# Side-chain preferences of a minibinder against a DUF2922 family protein

The binder covers a surface of a DUF2922 family protein from Tissierellia where leucine-rich strands meet one face of a helix. A loop carrying two phenylalanines borders this patch, as does a more charged loop. The binder is a helical miniprotein of 74 residues. All structures and binding outcomes described here come from computation, and none is measured.

Target sequence: MNKTKLELEFKDEAGKKFILSLDEPRDDLTEIEVKAAMDNILAQNAFFTNGGNIVATAGARVITTTIKELKI

Starting binder: SEEMLREVERKVLNPLKQVQVPKDKNGKVSVDIMDRAAEAPFSAVPWVWPKASGKELEEMRERTKEVVRAYYNQ

Predicted complex (target, then binder):
Amino acid sequence: MNKTKLELEFKDEAGKKFILSLDEPRDDLTEIEVKAAMDNILAQNAFFTNGGNIVATAGARVITTTIKELKI
Amino acid sequence: SEEMLREVERKVLNPLKQVQVPKDKNGKVSVDIMDRAAEAPFSAVPWVWPKASGKELEEMRERTKEVVRAYYNQ
């Protein structure tokens, strides 16, 4: 089964990375749309981690996982 | 549609499980925090339904608020 995830990577106040995962993103997302969404998440500032508030964007990526069952 | 609103609910819960929100001394989350948290998952709606607009978008926004409130209220 193929599963696709969008990973949004942020930095917290301690300088540690924090990755927020979103299931089943559109396959036609633009970098502009992703950047706007991450900026909105920062602007809301409702969330924190063990390292404090989320303060900066650090990256974004789409990950596709494919599972092939072996015949045993 | 009802299927779309269930998908919004599912998509909202996943991000909420990955983060923490401020709580008061009684363990309760303020309405202000709930509303701001709801806006963050709602920003993900365009990632799933890029052509939602007008009434449909408002239904998604309201469902998102309901899901967030249910998640943080006892």

Each round applies two mutations to the parent, the best binder up to that point. Mutations always refer to the binder, and target residues are marked as such.

## Round 1: R36P and V48E

In the binder's second helix, R36 rests against target Q44 and hydrogen-bonds to its backbone, while V48 grazes target E24 and R26. The pair of mutations is predicted to weaken binding greatly, and the parent stays. No reliable bound arrangement emerges. Proline may disturb the helix and glutamate may be repelled by target E24, but these effects cannot be separated.

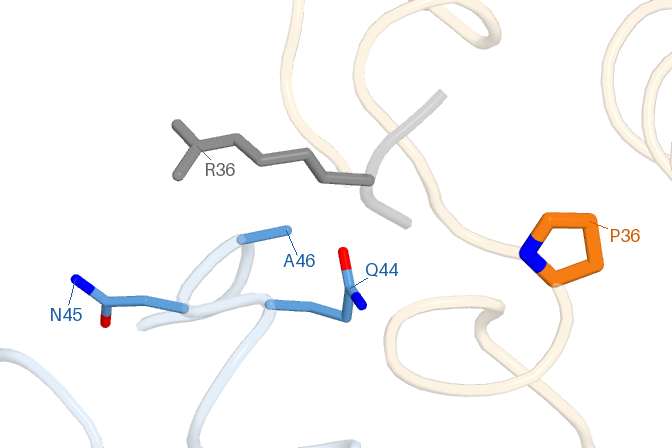
R36P, laid onto the parent's pose near target Q44, N45 and A46, with the old side chain gray, the new one orange and target residues blue. In every panel, a dashed line is a polar contact in that particular model; a bond that most other predictions lack is treated as absent in the text.

## Round 2: A37P and W49L

A37 sits against target F47, and loop residue W49 lightly touches target R26. The modelled interaction gets much weaker, so neither mutation is kept. The variant cannot be placed with confidence. Proline lacks the amide hydrogen that helices use for bonding and is a plausible cause, although W49L may contribute.

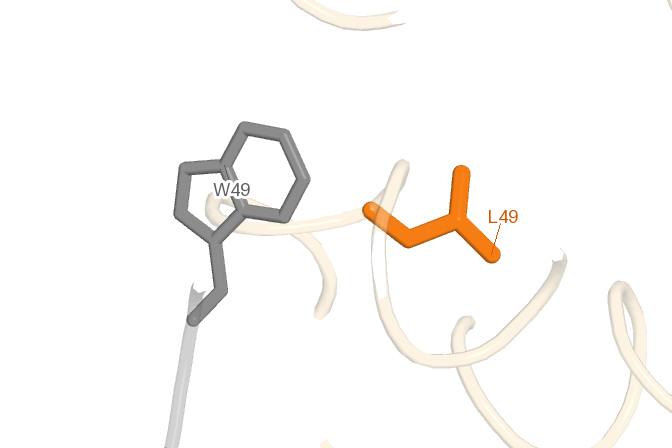
W49L, laid onto the parent's pose, with no target residue near enough to draw.

## Round 3: P22I and R36S

Loop residue P22 lies against target F48, and R36 contacts target Q44. Replacing both is predicted to destabilize the complex severely, and the parent is retained. The binding geometry is again uncertain. Losing proline's rigidity could loosen the loop, though the share due to each mutation is unknown.

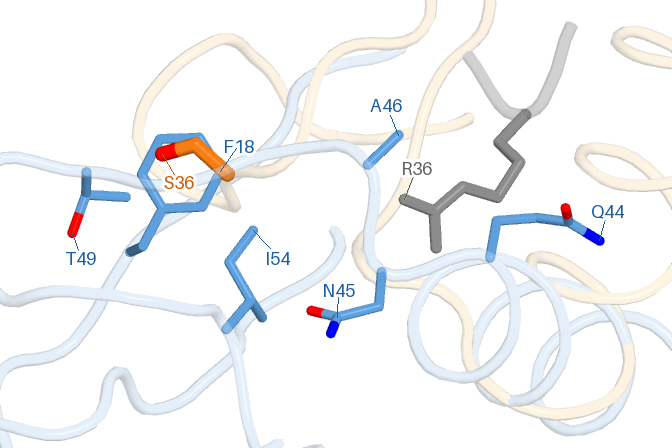
R36S, laid onto the parent's pose among target residues including Q44, N45 and A46.

## Round 4: P41L and P46Y

Both prolines lie in the second helix. P41 has no steady target contact, and the backbone of P46 hydrogen-bonds to target R26. These mutations are predicted to strengthen binding greatly, and the variant becomes the parent.

L41 now meets target F47, while Y46 only brushes target R26. Binder N14 gains a hydrogen bond to target D23, and binder W47 loses touch with target L6, L8 and L22. The added hydrophobic contact and a more regular helix could both underlie the gain.

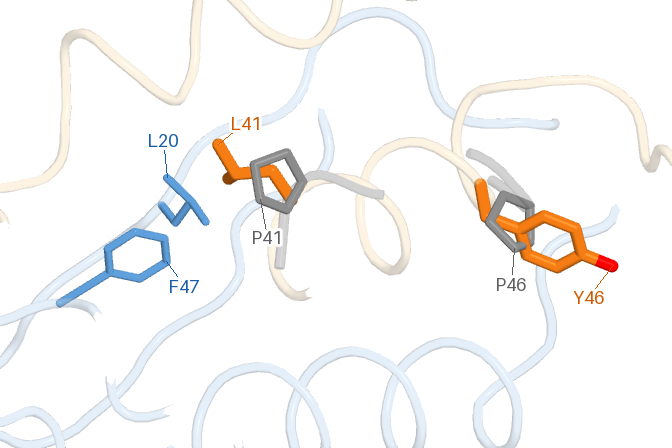
P46Y and P41L, with target L20 and F47.

## Round 5: P15W and L41W

P15, in the first helix, touches target L20 and L22, and L41 touches target F47. The two tryptophans are expected to hurt considerably and are discarded. W15 reaches target L22 and I41 and hydrogen-bonds to the backbone of target S21, but W41 has no stable partner. Tryptophan may be too bulky for the space that leucine fills at position 41.

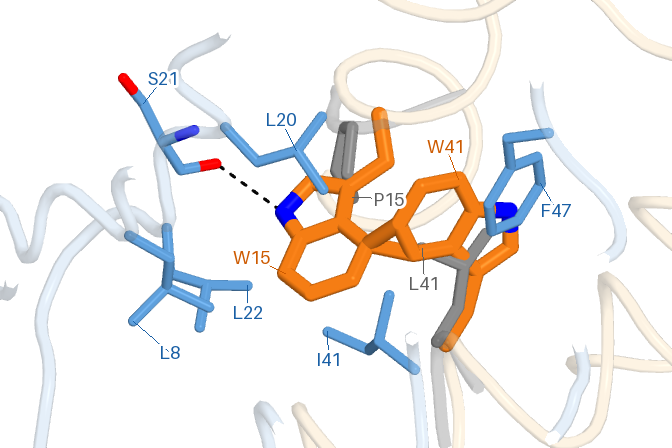
P15W and L41W, with target residues including S21, L22, I41 and F47.

## Round 6: I33E and S43L

I33 makes marginal contact with target A46, while S43 touches and hydrogen-bonds to target N40. The mutations are predicted to impair binding, and the parent stands. Binder E33 makes no steady contact. L43 still touches target N40 but has no hydroxyl for the hydrogen bond, and binder A40 loses target I41. The larger side chain may shift how the helix sits.

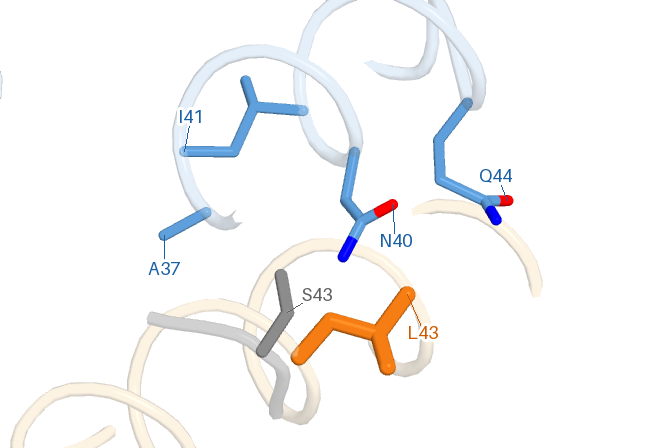
S43L, with target A37, N40, I41 and Q44.

## Round 7: I33L and Y46L

I33 and Y46 only skim target A46 and R26, respectively. Predicted binding is essentially unchanged, so the parent remains. Both leucines make the same faint contacts, suggesting that the aromatic ring at position 46 contributes little.

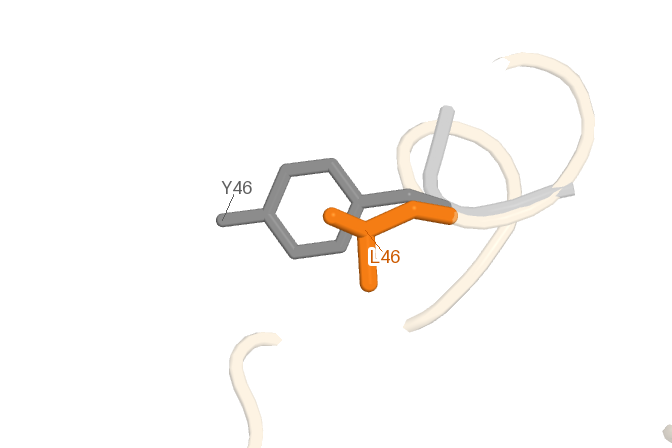
Y46L, with no target residue close enough to show.

## Round 8: E39Q and A40I

E39 lies against target Q44, and its backbone hydrogen-bonds to target N40. A40 nestles among target I41, Q44 and F47. This pair is predicted to weaken binding sharply and is dropped. Q39 hydrogen-bonds to target N40 and I40 keeps alanine's neighbours, but binder S43 and A44 lose their packing against target N40 and L22, respectively. The branched isoleucine probably props the helix away from the surface.

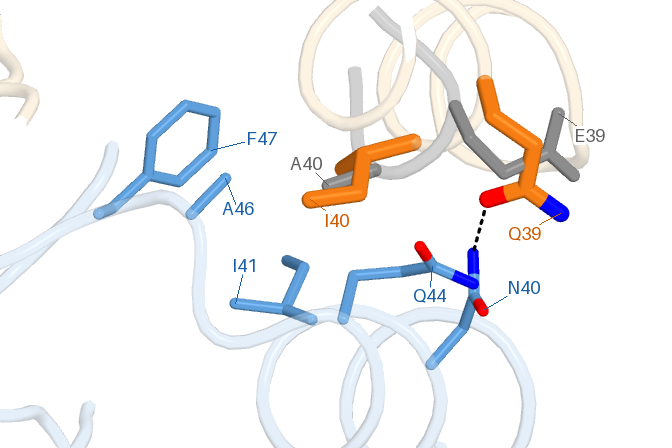
A40I and E39Q, with target N40, I41, Q44, A46 and F47.

## Round 9: K11N and A40F

K11 hydrogen-bonds to the backbone of target D23, and A40 faces target I41, Q44 and F47. A large destabilization of the complex is predicted, and the parent is kept. There is no dependable pose to interpret, although a phenyl ring could well overfill alanine's space.

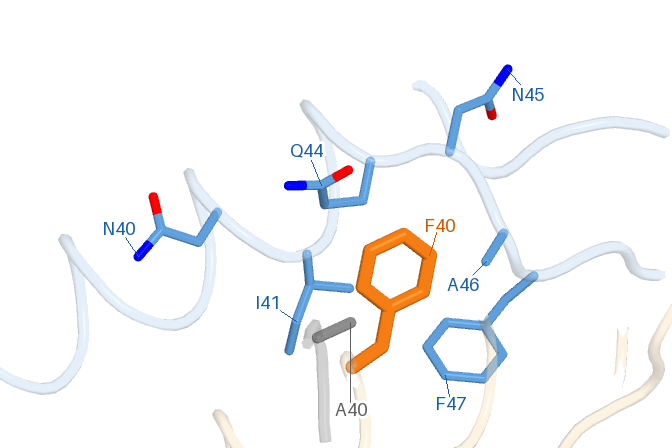
A40F, with target residues including I41, Q44 and F47.

## Round 10: K11A and A40I

The same positions change, K11 beside target D23 and A40 against target I41, Q44 and F47. The modelled interaction gets weaker, and the variant is set aside. A11 just reaches target L22. I40 retains the three partners, but binder E39 and S43 no longer pack against the target helix. Crowding at position 40 again fits, with the lost lysine bond another possible factor.

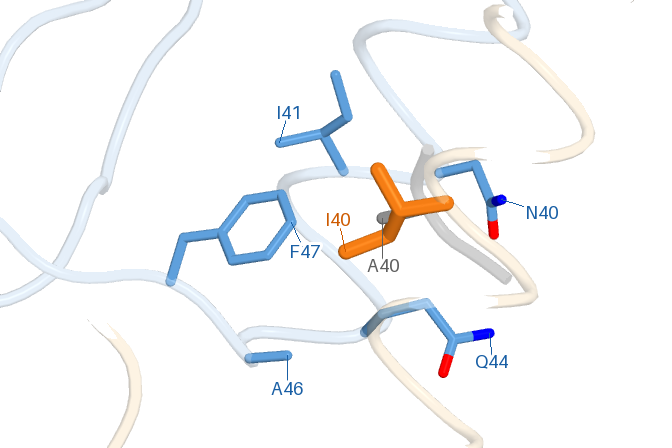
A40I, with target N40, I41, Q44, A46 and F47.

## Round 11: P15L and W47L

P15 contacts target L20 and L22. W47 lies against target E33 and A37, with its backbone bonded to target R26. Together the leucines are predicted to improve binding greatly, and both are carried forward.

L15 keeps proline's partners. L47 contacts target L6, L8, L29, E33, V34 and A37 and forms a hydrogen bond between its backbone and that of target R26. Leucine seems to enter this largely hydrophobic pocket more fully than the parent's tryptophan, and L15 may also steady the first helix. The gain comes despite the loss of hydrogen bonds from binder K11 and N14 to target D23.

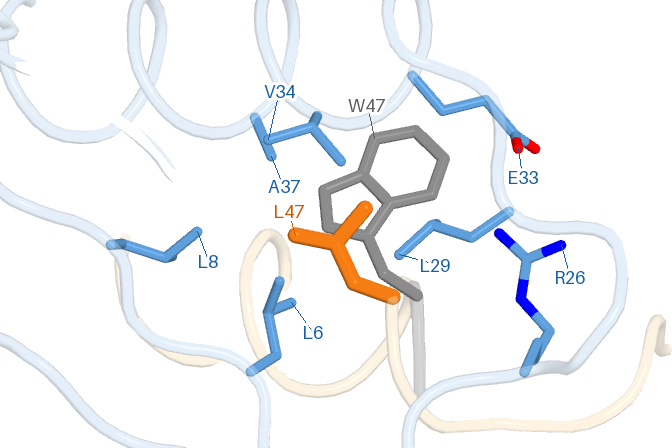
W47L, with target L6, L8, R26, L29, E33, V34 and A37.

## Round 12: K11I and W49M

K11 now scarcely touches target D23, and the backbone of W49 hydrogen-bonds to target R26. The mutations are predicted to stabilize the complex, giving a new parent. I11 grazes target L22, and M49 preserves the backbone bond. Binder L47 gains target L22 and binder K51 settles against target R26, while binder V48 loses target E24 and P25. The benefit may therefore come from neighbours adjusting.

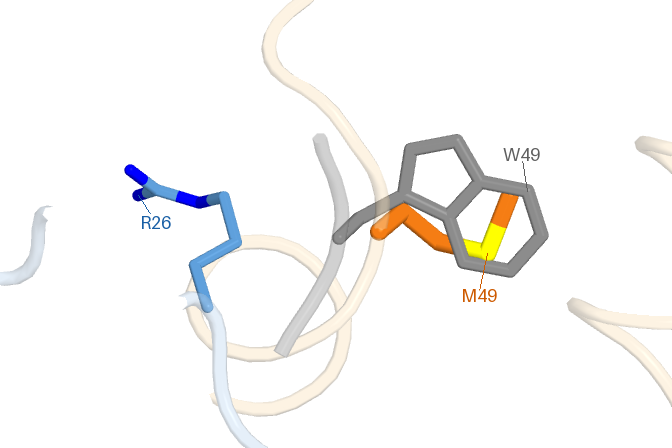
W49M, with target R26.

## Round 13: A40L and V48I

A40 sits among target I41, Q44 and F47, and V48 touches target L22. Enlarging both is expected to hurt, and the parent stays. Each new side chain keeps its predecessor's partners, yet binder V21, A37 and L41 all lose target F47. Leucine at position 40 probably disrupts the cluster around that ring.

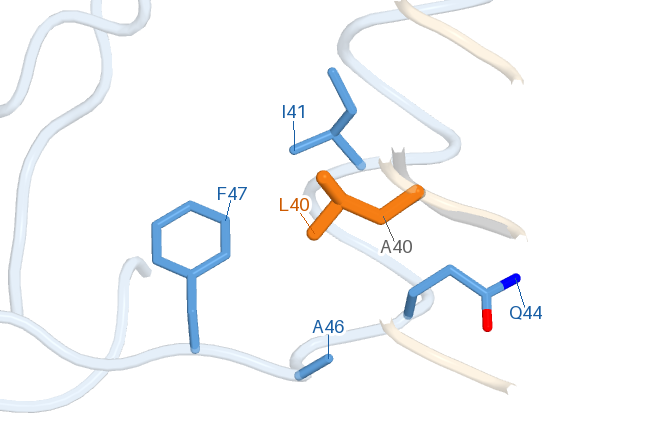
A40L, with target I41, Q44, A46 and F47.

## Round 14: I11Y and A37P

I11 brushes target L22, and A37 rests on target F47. This combination is predicted to impair binding and is not kept. Y11 hydrogen-bonds to the backbone of target D23, and P37 touches target A46 and F47, but binder L47 loses target L22. The local contacts do not explain the decline. Helix strain from proline would fit both this result and round 2.

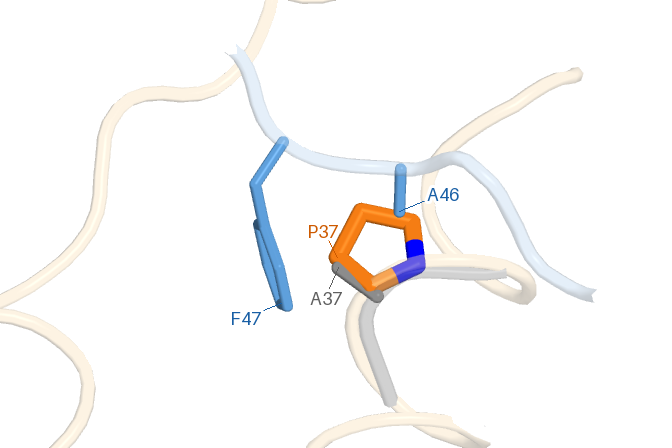
A37P, with target A46 and F47.

## Round 15: Q20E and Y46Q

Q20 lies against target F48, and their backbones share a hydrogen bond. Y46 bonds to target R26 through its own backbone. The modelled interaction stays about as strong, and the parent is retained. E20 and Q46 preserve these contacts, presumably because backbone bonds depend little on the side chain.

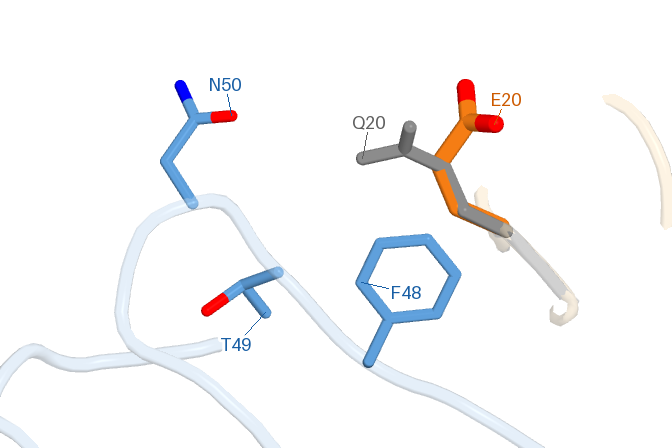
Q20E, with target F48, T49 and N50.

## Round 16: V31E and Y46Q

V31 has no consistent target contact, and Y46 has its backbone bond to target R26. The pair is expected neither to help nor to hurt, leaving the parent in place. E31 finds no partner, and Q46 keeps the bond. A salt bridge between binder K51 and target E33 disappears, which suggests that it matters little.

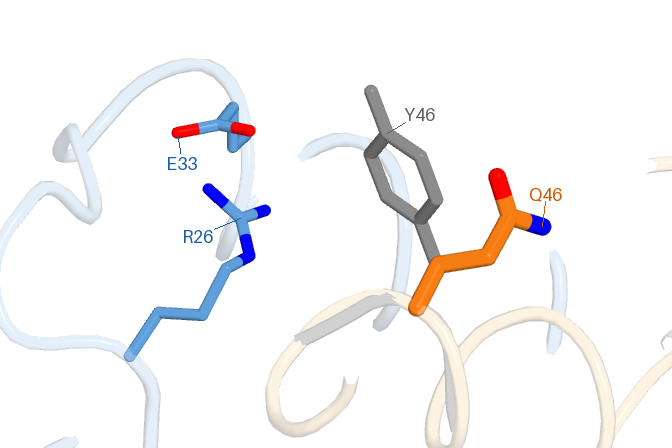
Y46Q, with target R26 and E33.

## Round 17: A40L and A44S

A40 contacts target I41, Q44 and F47, and A44, one helical turn later, contacts target L22. The mutations are predicted to weaken binding greatly and are rejected. Both positions keep their partners, but binder A37 and L41 again lose target F47. The drop exceeds that of round 13, perhaps because a polar hydroxyl beside target L22 adds to the crowding from L40.

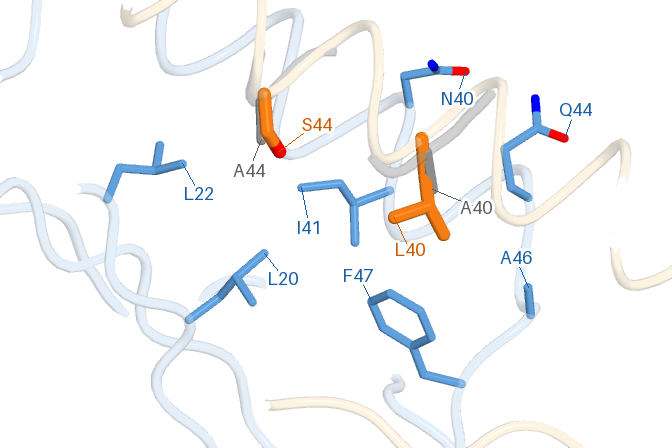
A40L and A44S, with target residues including L22, I41, Q44 and F47.

## Round 18: Q20K and K55E

Q20 pairs with target F48, whereas K55, in the third helix, has no steady contact. Little change in binding is predicted, and the parent stands. K20 keeps the packing and backbone bond and adds a hydrogen bond to target N50, while E55 remains without a partner. Taken with round 15, this suggests that position 20 tolerates either charge.

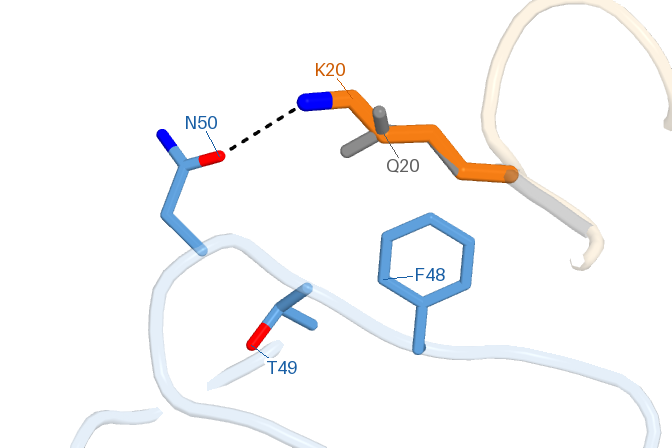
Q20K, with target F48, T49 and N50.

## Round 19: R36Q and E39S

R36 and E39 both lean on target Q44, and R36 also hydrogen-bonds to its backbone. The complex is predicted to be about as stable as before, so the parent is kept. Q36 only grazes target Q44 and A46, while S39 hydrogen-bonds to target N40 and Q44. Either the arginine's contacts are dispensable or the serine's new bonds compensate for them.

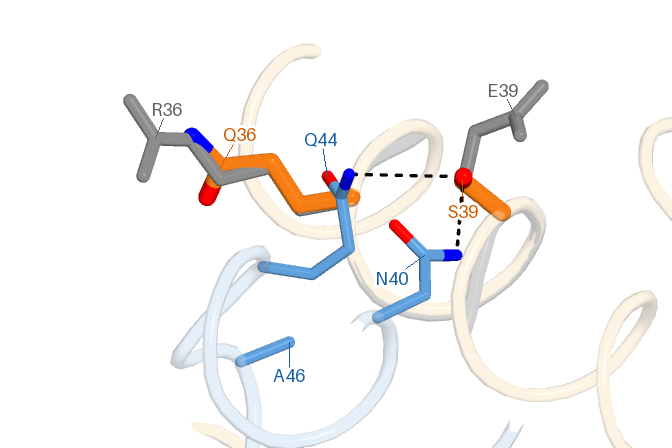
E39S and R36Q, with target N40, Q44 and A46.

## The design with K11I, P15L, P41L, P46Y, W47L and W49M

The best design is the round 12 variant, which also carries the mutations of rounds 4 and 11. It has a confidently modelled interface and is predicted to bind far more strongly than the starting binder.

Final binder: SEEMLREVERIVLNLLKQVQVPKDKNGKVSVDIMDRAAEALFSAVYLVMPKASGKELEEMRERTKEVVRAYYNQ

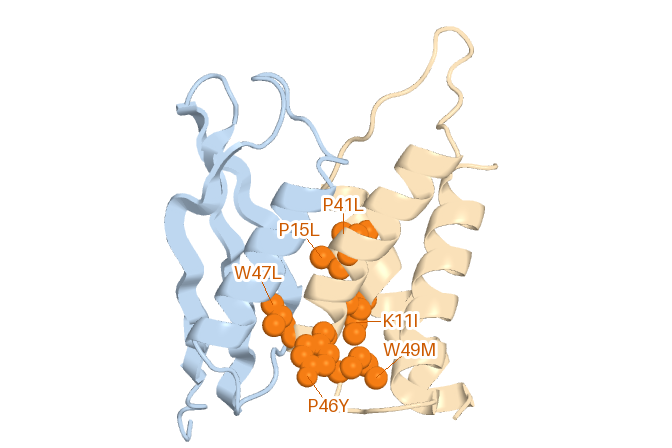
The whole final complex, with the target pale blue, the binder pale orange and side chains that differ from the start as orange spheres.

## What this target wants from a binder

The predictions favor medium-sized aliphatic side chains on the target's hydrophobic patches. Binder L47 fills the pocket lined by target L6, L22, L29, V34 and A37, and binder L15 covers target L20 and L22. Binder L41 joins V19, V21 and A37 around target F47. Isoleucine at position 11 and methionine at 49 are also favored together. Because mutations come in pairs, individual contributions remain inferences.

Where the second helix lies close to the target, the predictions favor small residues: alanine at 37, 40 and 44, and serine at 43 to hydrogen-bond with target N40. Backbone bonds secure the edges, from binder position 20 to target F48 and from positions 46, 47 and 49 to target R26. Positions 20 and 46 accept varied side chains, and 36 and 39 tolerate a different polar pair.

The clearest thing to avoid is bulk at position 40, since every variant that enlarges it is predicted to bind more weakly. The predictions also disfavor variants with proline at 36 or 37, with tryptophan at both 15 and 41, or with the loop proline at 22 replaced alongside R36S.